# Reshaping a helical minibinder against an ArsR family regulator

The target is an ArsR family transcriptional regulator from the Terrabacteria group, or possibly one domain of it. The binding site was largely helical, combining a patch near the N-terminus with a long stretch of aromatic, aliphatic and charged side chains further along the chain.

Target sequence: MDTTTFSALSEPTRLRIVELLLDGSLTVGDIADRLHIRQPQASKHLRTLLESGLVEVQAAANRRHYKLRPEPLQAMDAWLDDYRKMWEGRYDKLDDYLQQLKEREHQQNDNLGGMSSGEQNDV

Starting binder, 64 residues: SVEEFVKEFLEFAKKSGLDYESLEGPSDFFKIILKKNPDSESNKKLLKFMEEMLEEIKKLKEKS

Predicted starting complex, target first:
């Protein structure tokens, strides 16, 4: 997975297009309607997604249908698997860290909700 | 330590060909995956940790 693929996802409109396409293929008109943008704007984003390799086009019923390519999705899923493997054998350390975060949040709430009035400012 | 975790996370990202500024893409994709599998406690923990690492890296970037 190269930086071009992840860079294409960093723009909010393109991320929403990818999210829509997870459920199946759509035409440029469908995408534009769902995003409430004009078709030329949707076409520009789709061209970027095509060039990055995240989507492919199929001609069907006299229209172009855009869908996610399986290869980059599989690569992103493999990246997440590698991230999970990074923590194999160390998940107890991760759990300890996250539990300490929860306990600090709970202790802060108890301190604020205790018998003291909280803030000592002039208000 | 948080510093050791940040270092290991950055090394992992670099090994994958990602730089600091492109790390939001994987995080956003991970959130989409979680919507498809909301009952996975391990994915929730890993996403929470990734978000914490991104926040710490942002703090270090602002100091430089």
């Amino acid at each position: 997975m190269d930086t071009t693929t992840f860079s294409a996802l960093s723009e909010p409109t393109r991320l929403r297009i990818v999210e829509l396409l997870l459920d199946g293929s759509l035409t440029v008109g469908d995408i534009a309607d769902r995003l409430h943008i004009r078709q030329p704007q949707a076409s520009k984003h789709l061209r970027t997604l095509l060039e990055s390799g995240l989507v492919e086009v199929q001609a069907a019923a006299n229209r172009r249908h855009y869908k996610l390519r399986p290869e980059p999705l599989q690569a992103m899923d493999a990246w997440l698997d590698d991230y999970r493997k990074m923590w194999e054998g160390r998940y107890d350390k991760l759990d300890d860290y996250l539990q300490q975060l929860k306990e600090r949040e709970h202790q802060q709430n108890d301190n604020l909700g205790g018998m003291s009035s909280g803030e000592q400012n002039d208000v | 330590s948080v510093e050791e975790f940040v270092k290991e996370f950055l090394e992992f990202a670099k090994k994958s060909g990602l730089d600091y500024e492109s790390l939001e893409g994987p995080s956003d994709f991970f959130k989409i995956i979680l919507k498809k599998n909301p009952d996975s406690e391990s994915n929730k923990k890993l996403l929470k940790f990734m978000e914490e690492m991104l926040e710490e890296i942002k703090k270090l970037k602002e100091k430089s």

The binder met this site with three helices. Each mutant was compared with the parent, meaning the best design up to that point, and all swaps refer to binder residues. The structures and the changes in binding came from computation, not from measurement.

## 1. F9Y/K35Q/F49L

F9Y/K35Q/F49L was predicted to bind far more weakly and was dropped. In the parent, binder F9 lay against target Y83, K35 paired with target E19, and F49 rested on target W87, L94 and Y97. The swaps added a hydroxyl, removed a charge and shrank a hydrophobic side chain. With no reliable model of the complex, their effects could not be separated.

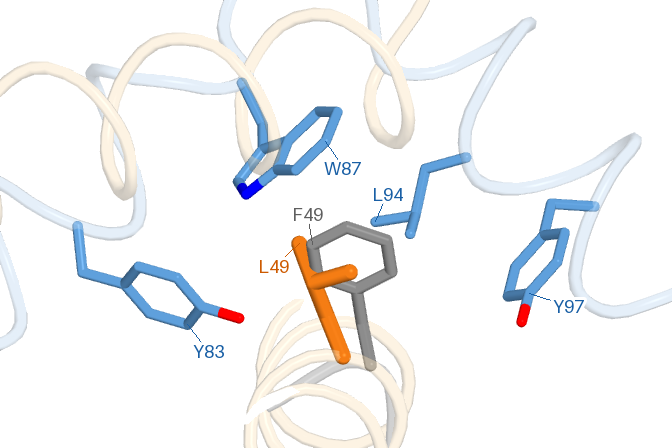
F49L overlaid on the parent's pose, with the old side chain gray, the new one orange, and target Y83, W87, L94 and Y97 blue. Only one of the repeated predictions is pictured each time, with dashes for its possible hydrogen bonds; a bond that most other predictions lack is treated as absent in the text.

## 2. F29L/K36R

The predicted effect of F29L/K36R was negative, so the parent stayed. Binder F29, in helix 2, had sat against target L73, M76 and L80, while K36 touched target L22 and formed a salt bridge with D23. Arginine kept the charge, making the loss of the aromatic ring a plausible cause, although the mutant's placement was too uncertain to tell.

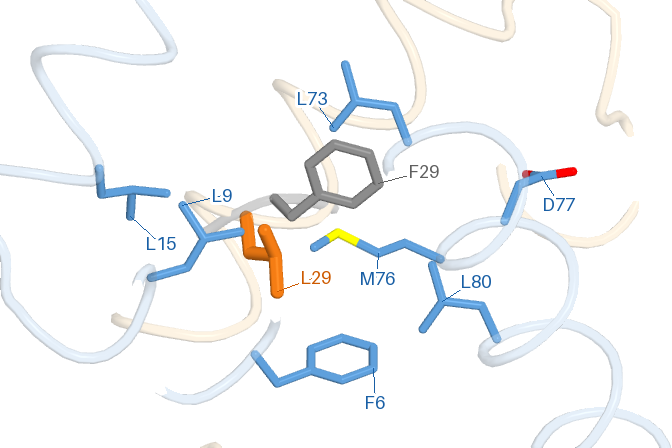
F29L among target residues including L73, M76 and L80.

## 3. E8D/L46R

E8D/L46R was predicted to bind much worse and was discarded. Binder E8 had paired with target R90, and L46, in helix 3, had nestled among target Y83, R84, W87 and Y91. No dependable pose emerged. Aspartate shortened the acid's reach, but the likelier problem was arginine bringing a charge into an aromatic cluster beside another arginine.

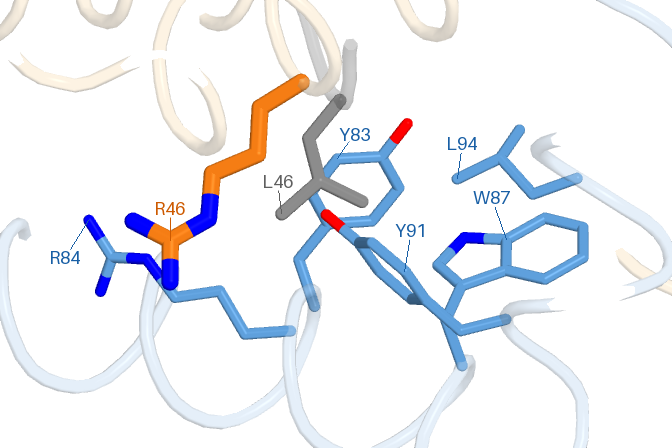
L46R overlaid on the parent's pose, near target Y83, R84, W87 and Y91.

## 4. P26F/K45H

For P26F/K45H the predicted effect was strongly negative, and neither swap was kept. Binder P26 had touched target F6 and W79, and K45 had formed a salt bridge with target D95. Phenylalanine needed more room, and histidine, shorter and mostly neutral, was a poor substitute for lysine. The binding geometry was too uncertain to blame either.

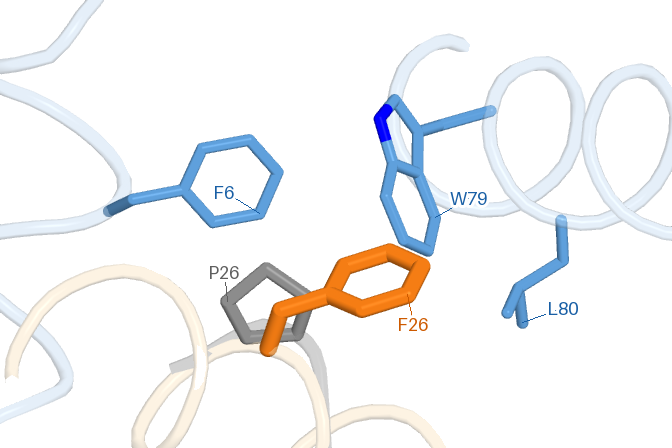
P26F overlaid on the parent's pose, beside target F6, W79 and L80.

## 5. E8M/S16K/P26F

E8M/S16K/P26F was predicted to bind more tightly and became the parent. In helix 1, M8 gave up the salt bridge to target R90 but lay along both R90 and W87. K16 traded a hydrogen bond to target W79 for a salt bridge with D82, while still touching W79. F26 kept target F6 and W79 and reached L80.

Any of these could have helped. Since the ring at 26 was accommodated here, suspicion for the previous mutant shifted toward K45H.

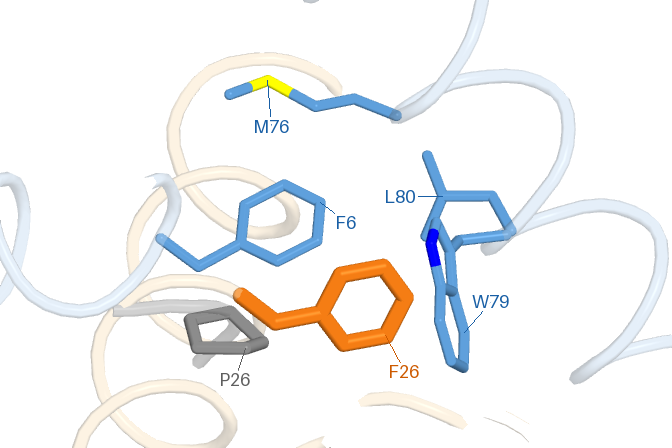
P26F with target F6, M76, W79 and L80.

## 6. F30M/K36F

F30M/K36F was predicted to bind much more weakly and was set aside. Binder F30 had leaned on target L80, and K36 on target L22 and D23. Methionine replaced a rigid ring with a flexible chain, and phenylalanine could not pair with an aspartate. Either might have mattered, but there was no trustworthy complex to inspect.

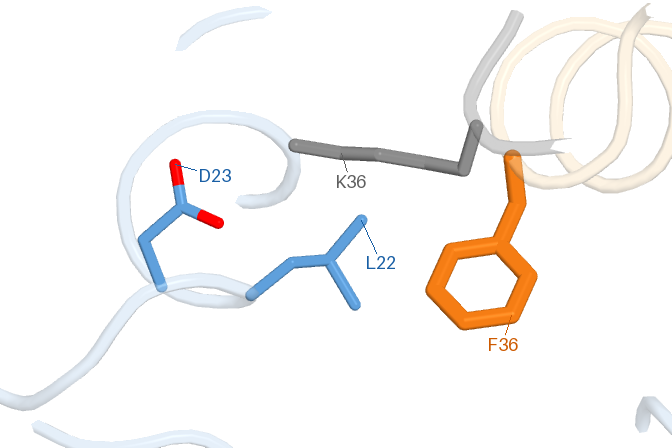
K36F overlaid on the parent's pose, next to target L22 and D23.

## 7. I32V/K36S/E52Q

Predicted binding was essentially unchanged by I32V/K36S/E52Q, and the parent was retained. V32 met target L15 and E19 as isoleucine had. S36 lost the salt bridge to target D23 and only grazed L22, while Q52 added target Y97 to its contact with L101. Binder K48 gained a bridge to target E105, and binder V2 left Y97. The D23 pairing thus appeared dispensable, at least with these compensations.

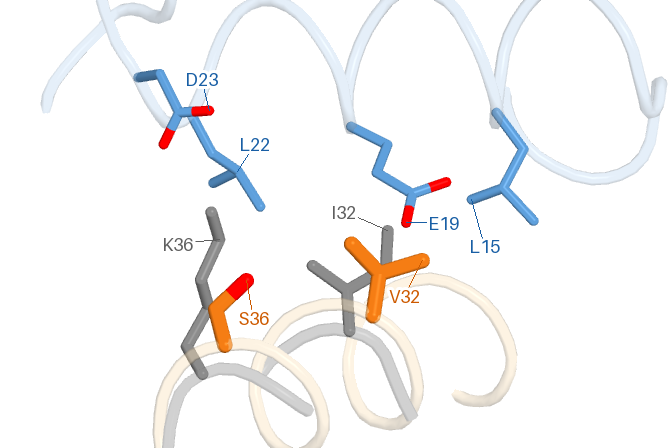
I32V and K36S facing target L15, E19, L22 and D23.

## 8. E24K/F49H

E24K/F49H was predicted to bind about as well as the parent and was not adopted. Position 24 made no lasting contact with the target either way. The more polar H49 left target W87, L94 and Y97 for Y91 and D95, and binder K45 lost its bridge to D95. New contacts, including binder F5 with target L94, may have offset the losses.

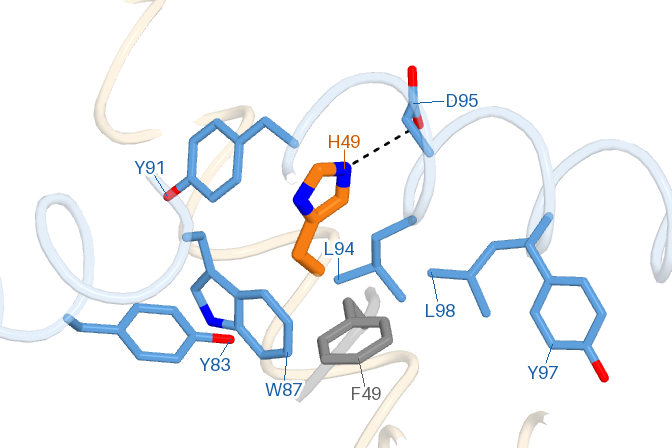
F49H near target W87, Y91, L94, D95 and Y97.

## 9. F26Y/K35A/F49M

F26Y/K35A/F49M was predicted to bind worse, leaving the parent in place. Y26 kept target F6 and W79 but exchanged L80 for M76, bringing a hydroxyl to a largely nonpolar patch. A35 abolished the salt bridge with target E19, and M49 held target W87 and L94 but not Y97. Each swap gave something up, and none could be singled out.

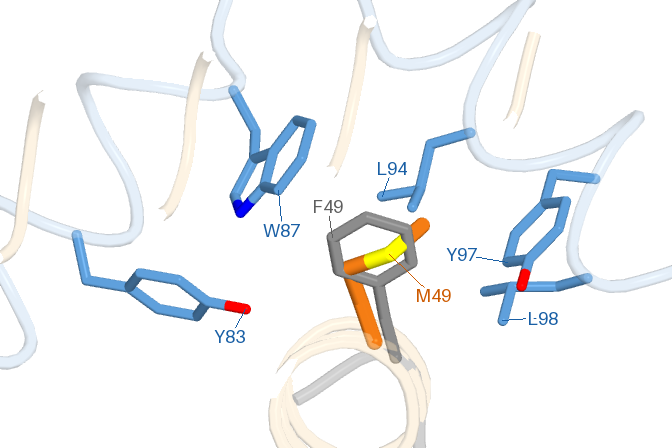
F49M with target Y83, W87, L94, Y97 and L98.

## 10. K16Y/F30Y

The predicted effect was negative for K16Y/F30Y, which went no further. Y16 still touched target W79 but could not form the salt bridge with D82. Y30 hydrogen-bonded to target D77 instead of lying on L80. The binder also shifted, losing the backbone hydrogen bond between its L46 and target Y83. The new polar contact apparently did not repay these losses.

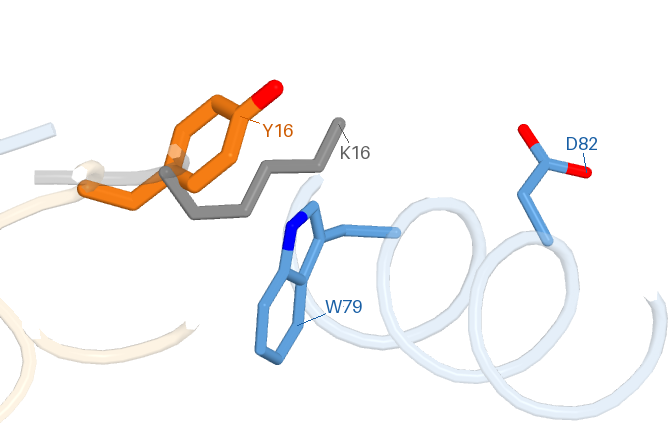
K16Y beside target W79 and D82.

## 11. I32L/S42R/E52D

I32L/S42R/E52D made little predicted difference and was not carried forward. L32 kept target L15 and E19. Where serine had brushed target Y91, R42 formed salt bridges with D77 and D81, while the shorter D52 lost target L101. The binder moved, so that its F9 gained target W79 and L80 as its F12 lost W79 and D82. Contacts seemed to have been redistributed without net benefit.

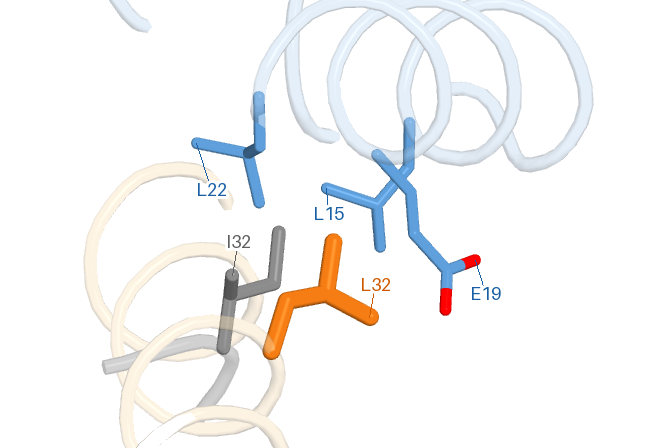
I32L against target L15, E19 and L22.

## 12. D28G/L34V

D28G/L34V was predicted to bind far more tightly and became the new parent. Both swaps lay in helix 2. D28 had pressed against target L15, which G28 scarcely reached, and position 34 had no persistent target contact before or after. Binder E21, F26 and L46 gained target S7, Y83 and L94 respectively, while binder F12 and F29 lost some contacts.

Removing a carboxylate from beside a leucine may have let the helix settle better, but the contacts did not explain so large a gain, and neither swap was tested alone.

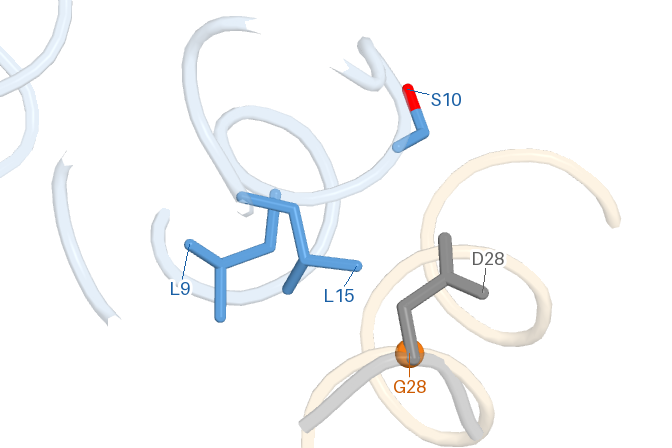
D28G near target L9, S10 and L15.

## 13. L18M/S22A

With L18M/S22A the predicted effect was positive, and both swaps were kept. M18, in the loop after helix 1, touched target T3 and W79 just as leucine had. At 22, serine had rested on target F6, whereas alanine only skimmed T3, F6 and S7. Methionine's flexibility or alanine's preference for helices might have helped, but the contacts offered no clear reason.

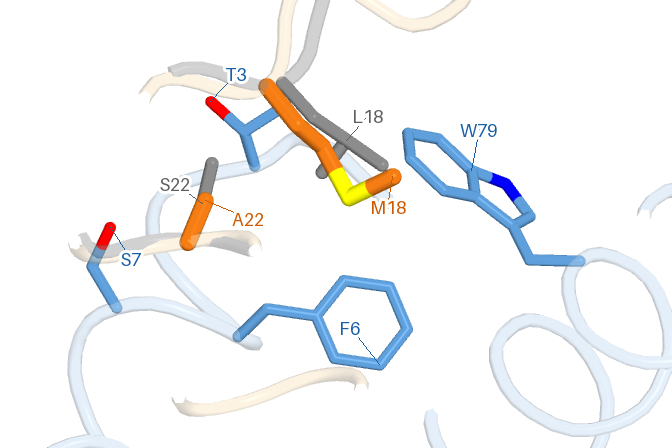
L18M and S22A with target T3, F6, S7 and W79.

## 14. K7E/F49H

K7E/F49H was predicted to bind more weakly and was rejected. Position 7 stayed clear of the target. H49 kept target L94, gained Y91 and hydrogen-bonded to D95, but again left W87 and Y97. Binder F26 and F30 also lost target Y83, despite gains elsewhere. Histidine had been tolerated earlier, so the different parent or the accompanying charge reversal may have mattered.

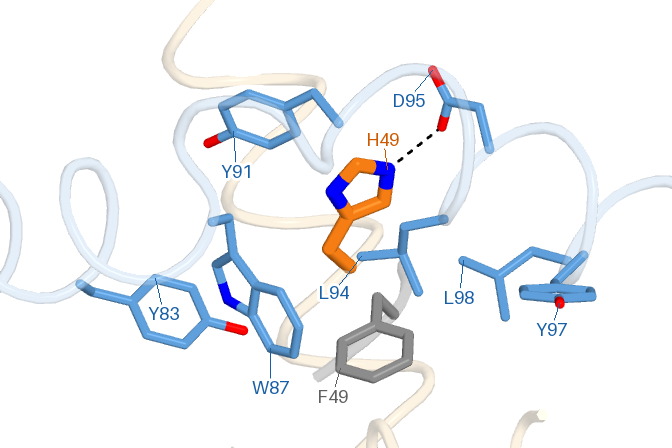
F49H among target W87, Y91, L94, D95 and Y97.

## 15. F29M/M50G

F29M/M50G was predicted to bind far worse and was abandoned. M29 retained target L73 and M76 and reached L9 and V18, but lost F6, D77 and L80. G50 removed the side chain that had lain on target Y83, and glycine may also have loosened helix 3. Helix 1 lost contacts too, including binder F5 with target K93 and Y97. Thinning the hydrophobic face in two places was a plausible cause.

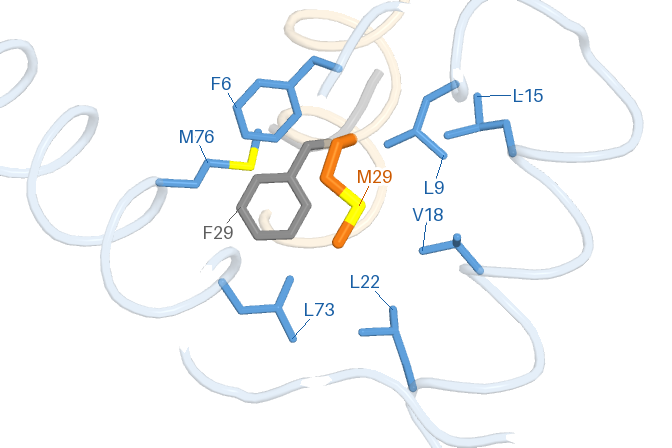
F29M surrounded by target residues including F6, L9, V18, L73 and M76.

## 16. G17Y/F26I/F49V

G17Y/F26I/F49V was predicted to bind better and was adopted. Loop residue Y17, like glycine, hardly met target T3. I26 kept target F6, W79 and L80 and exchanged Y83 for M76. V49 kept target W87 and L94 and exchanged Y97 for L98. Binder F12 and L23 gained target W79, and binder E21 hydrogen-bonded to target S10. Neither 26 nor 49 needed a ring in this setting, though no single swap could take the credit.

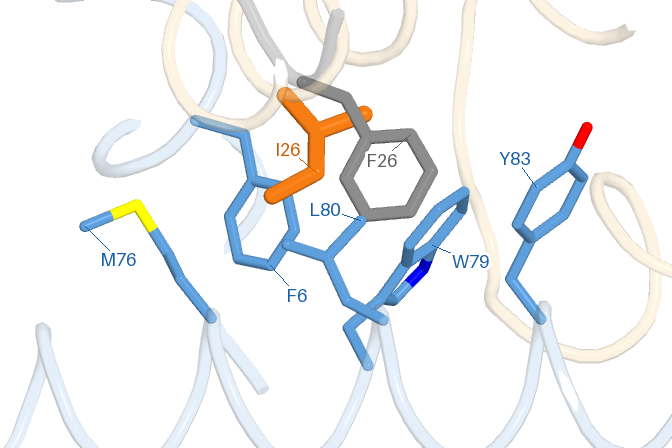
F26I with target F6, M76, W79, L80 and Y83.

## What this target wants from a binder

The best design was mutant 16, which differed from the start by E8→M/S16→K/G17→Y/L18→M/S22→A/P26→I/D28→G/L34→V/F49→V. It was predicted to bind far more tightly than the starting binder, with a confidently modelled interface.

Final sequence: SVEEFVKMFLEFAKKKYMDYEALEGISGFFKIIVKKNPDSESNKKLLKVMEEMLEEIKKLKEKS

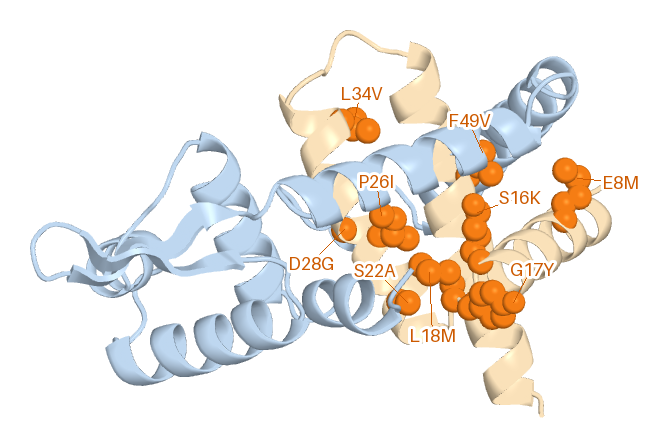
The final complex, with the target pale blue, the binder pale orange and the side chains that differ from the start as orange spheres.

The predictions favored a continuous hydrophobic face. Binder F5, M8, F9 and F12 covered the target's stretch from W79 to Y97. M18, I26, F29 and F30 covered the patch formed by target F6, L73, M76, W79 and L80, while L46, V49 and M50 met the surface around target Y83, W87, Y91 and L94. Phenylalanine was favored at 29 and 30, isoleucine or phenylalanine suited 26, and valine or phenylalanine suited 49. Position 32 tolerated isoleucine, valine or leucine, and the largest predicted gain came with glycine at 28 and valine at 34.

Around that face, the predictions favored lysines at binder 16, 35 and 45, opposite target D82, E19 and D95, although extra salt bridges did not guarantee a gain. They disfavored mutants that put a charge at 46, stripped the side chain from 50, replaced F29 or F30, or added a hydroxyl to the rings at 9 or 26. Because every swap came with others, these preferences remained inferences from combinations.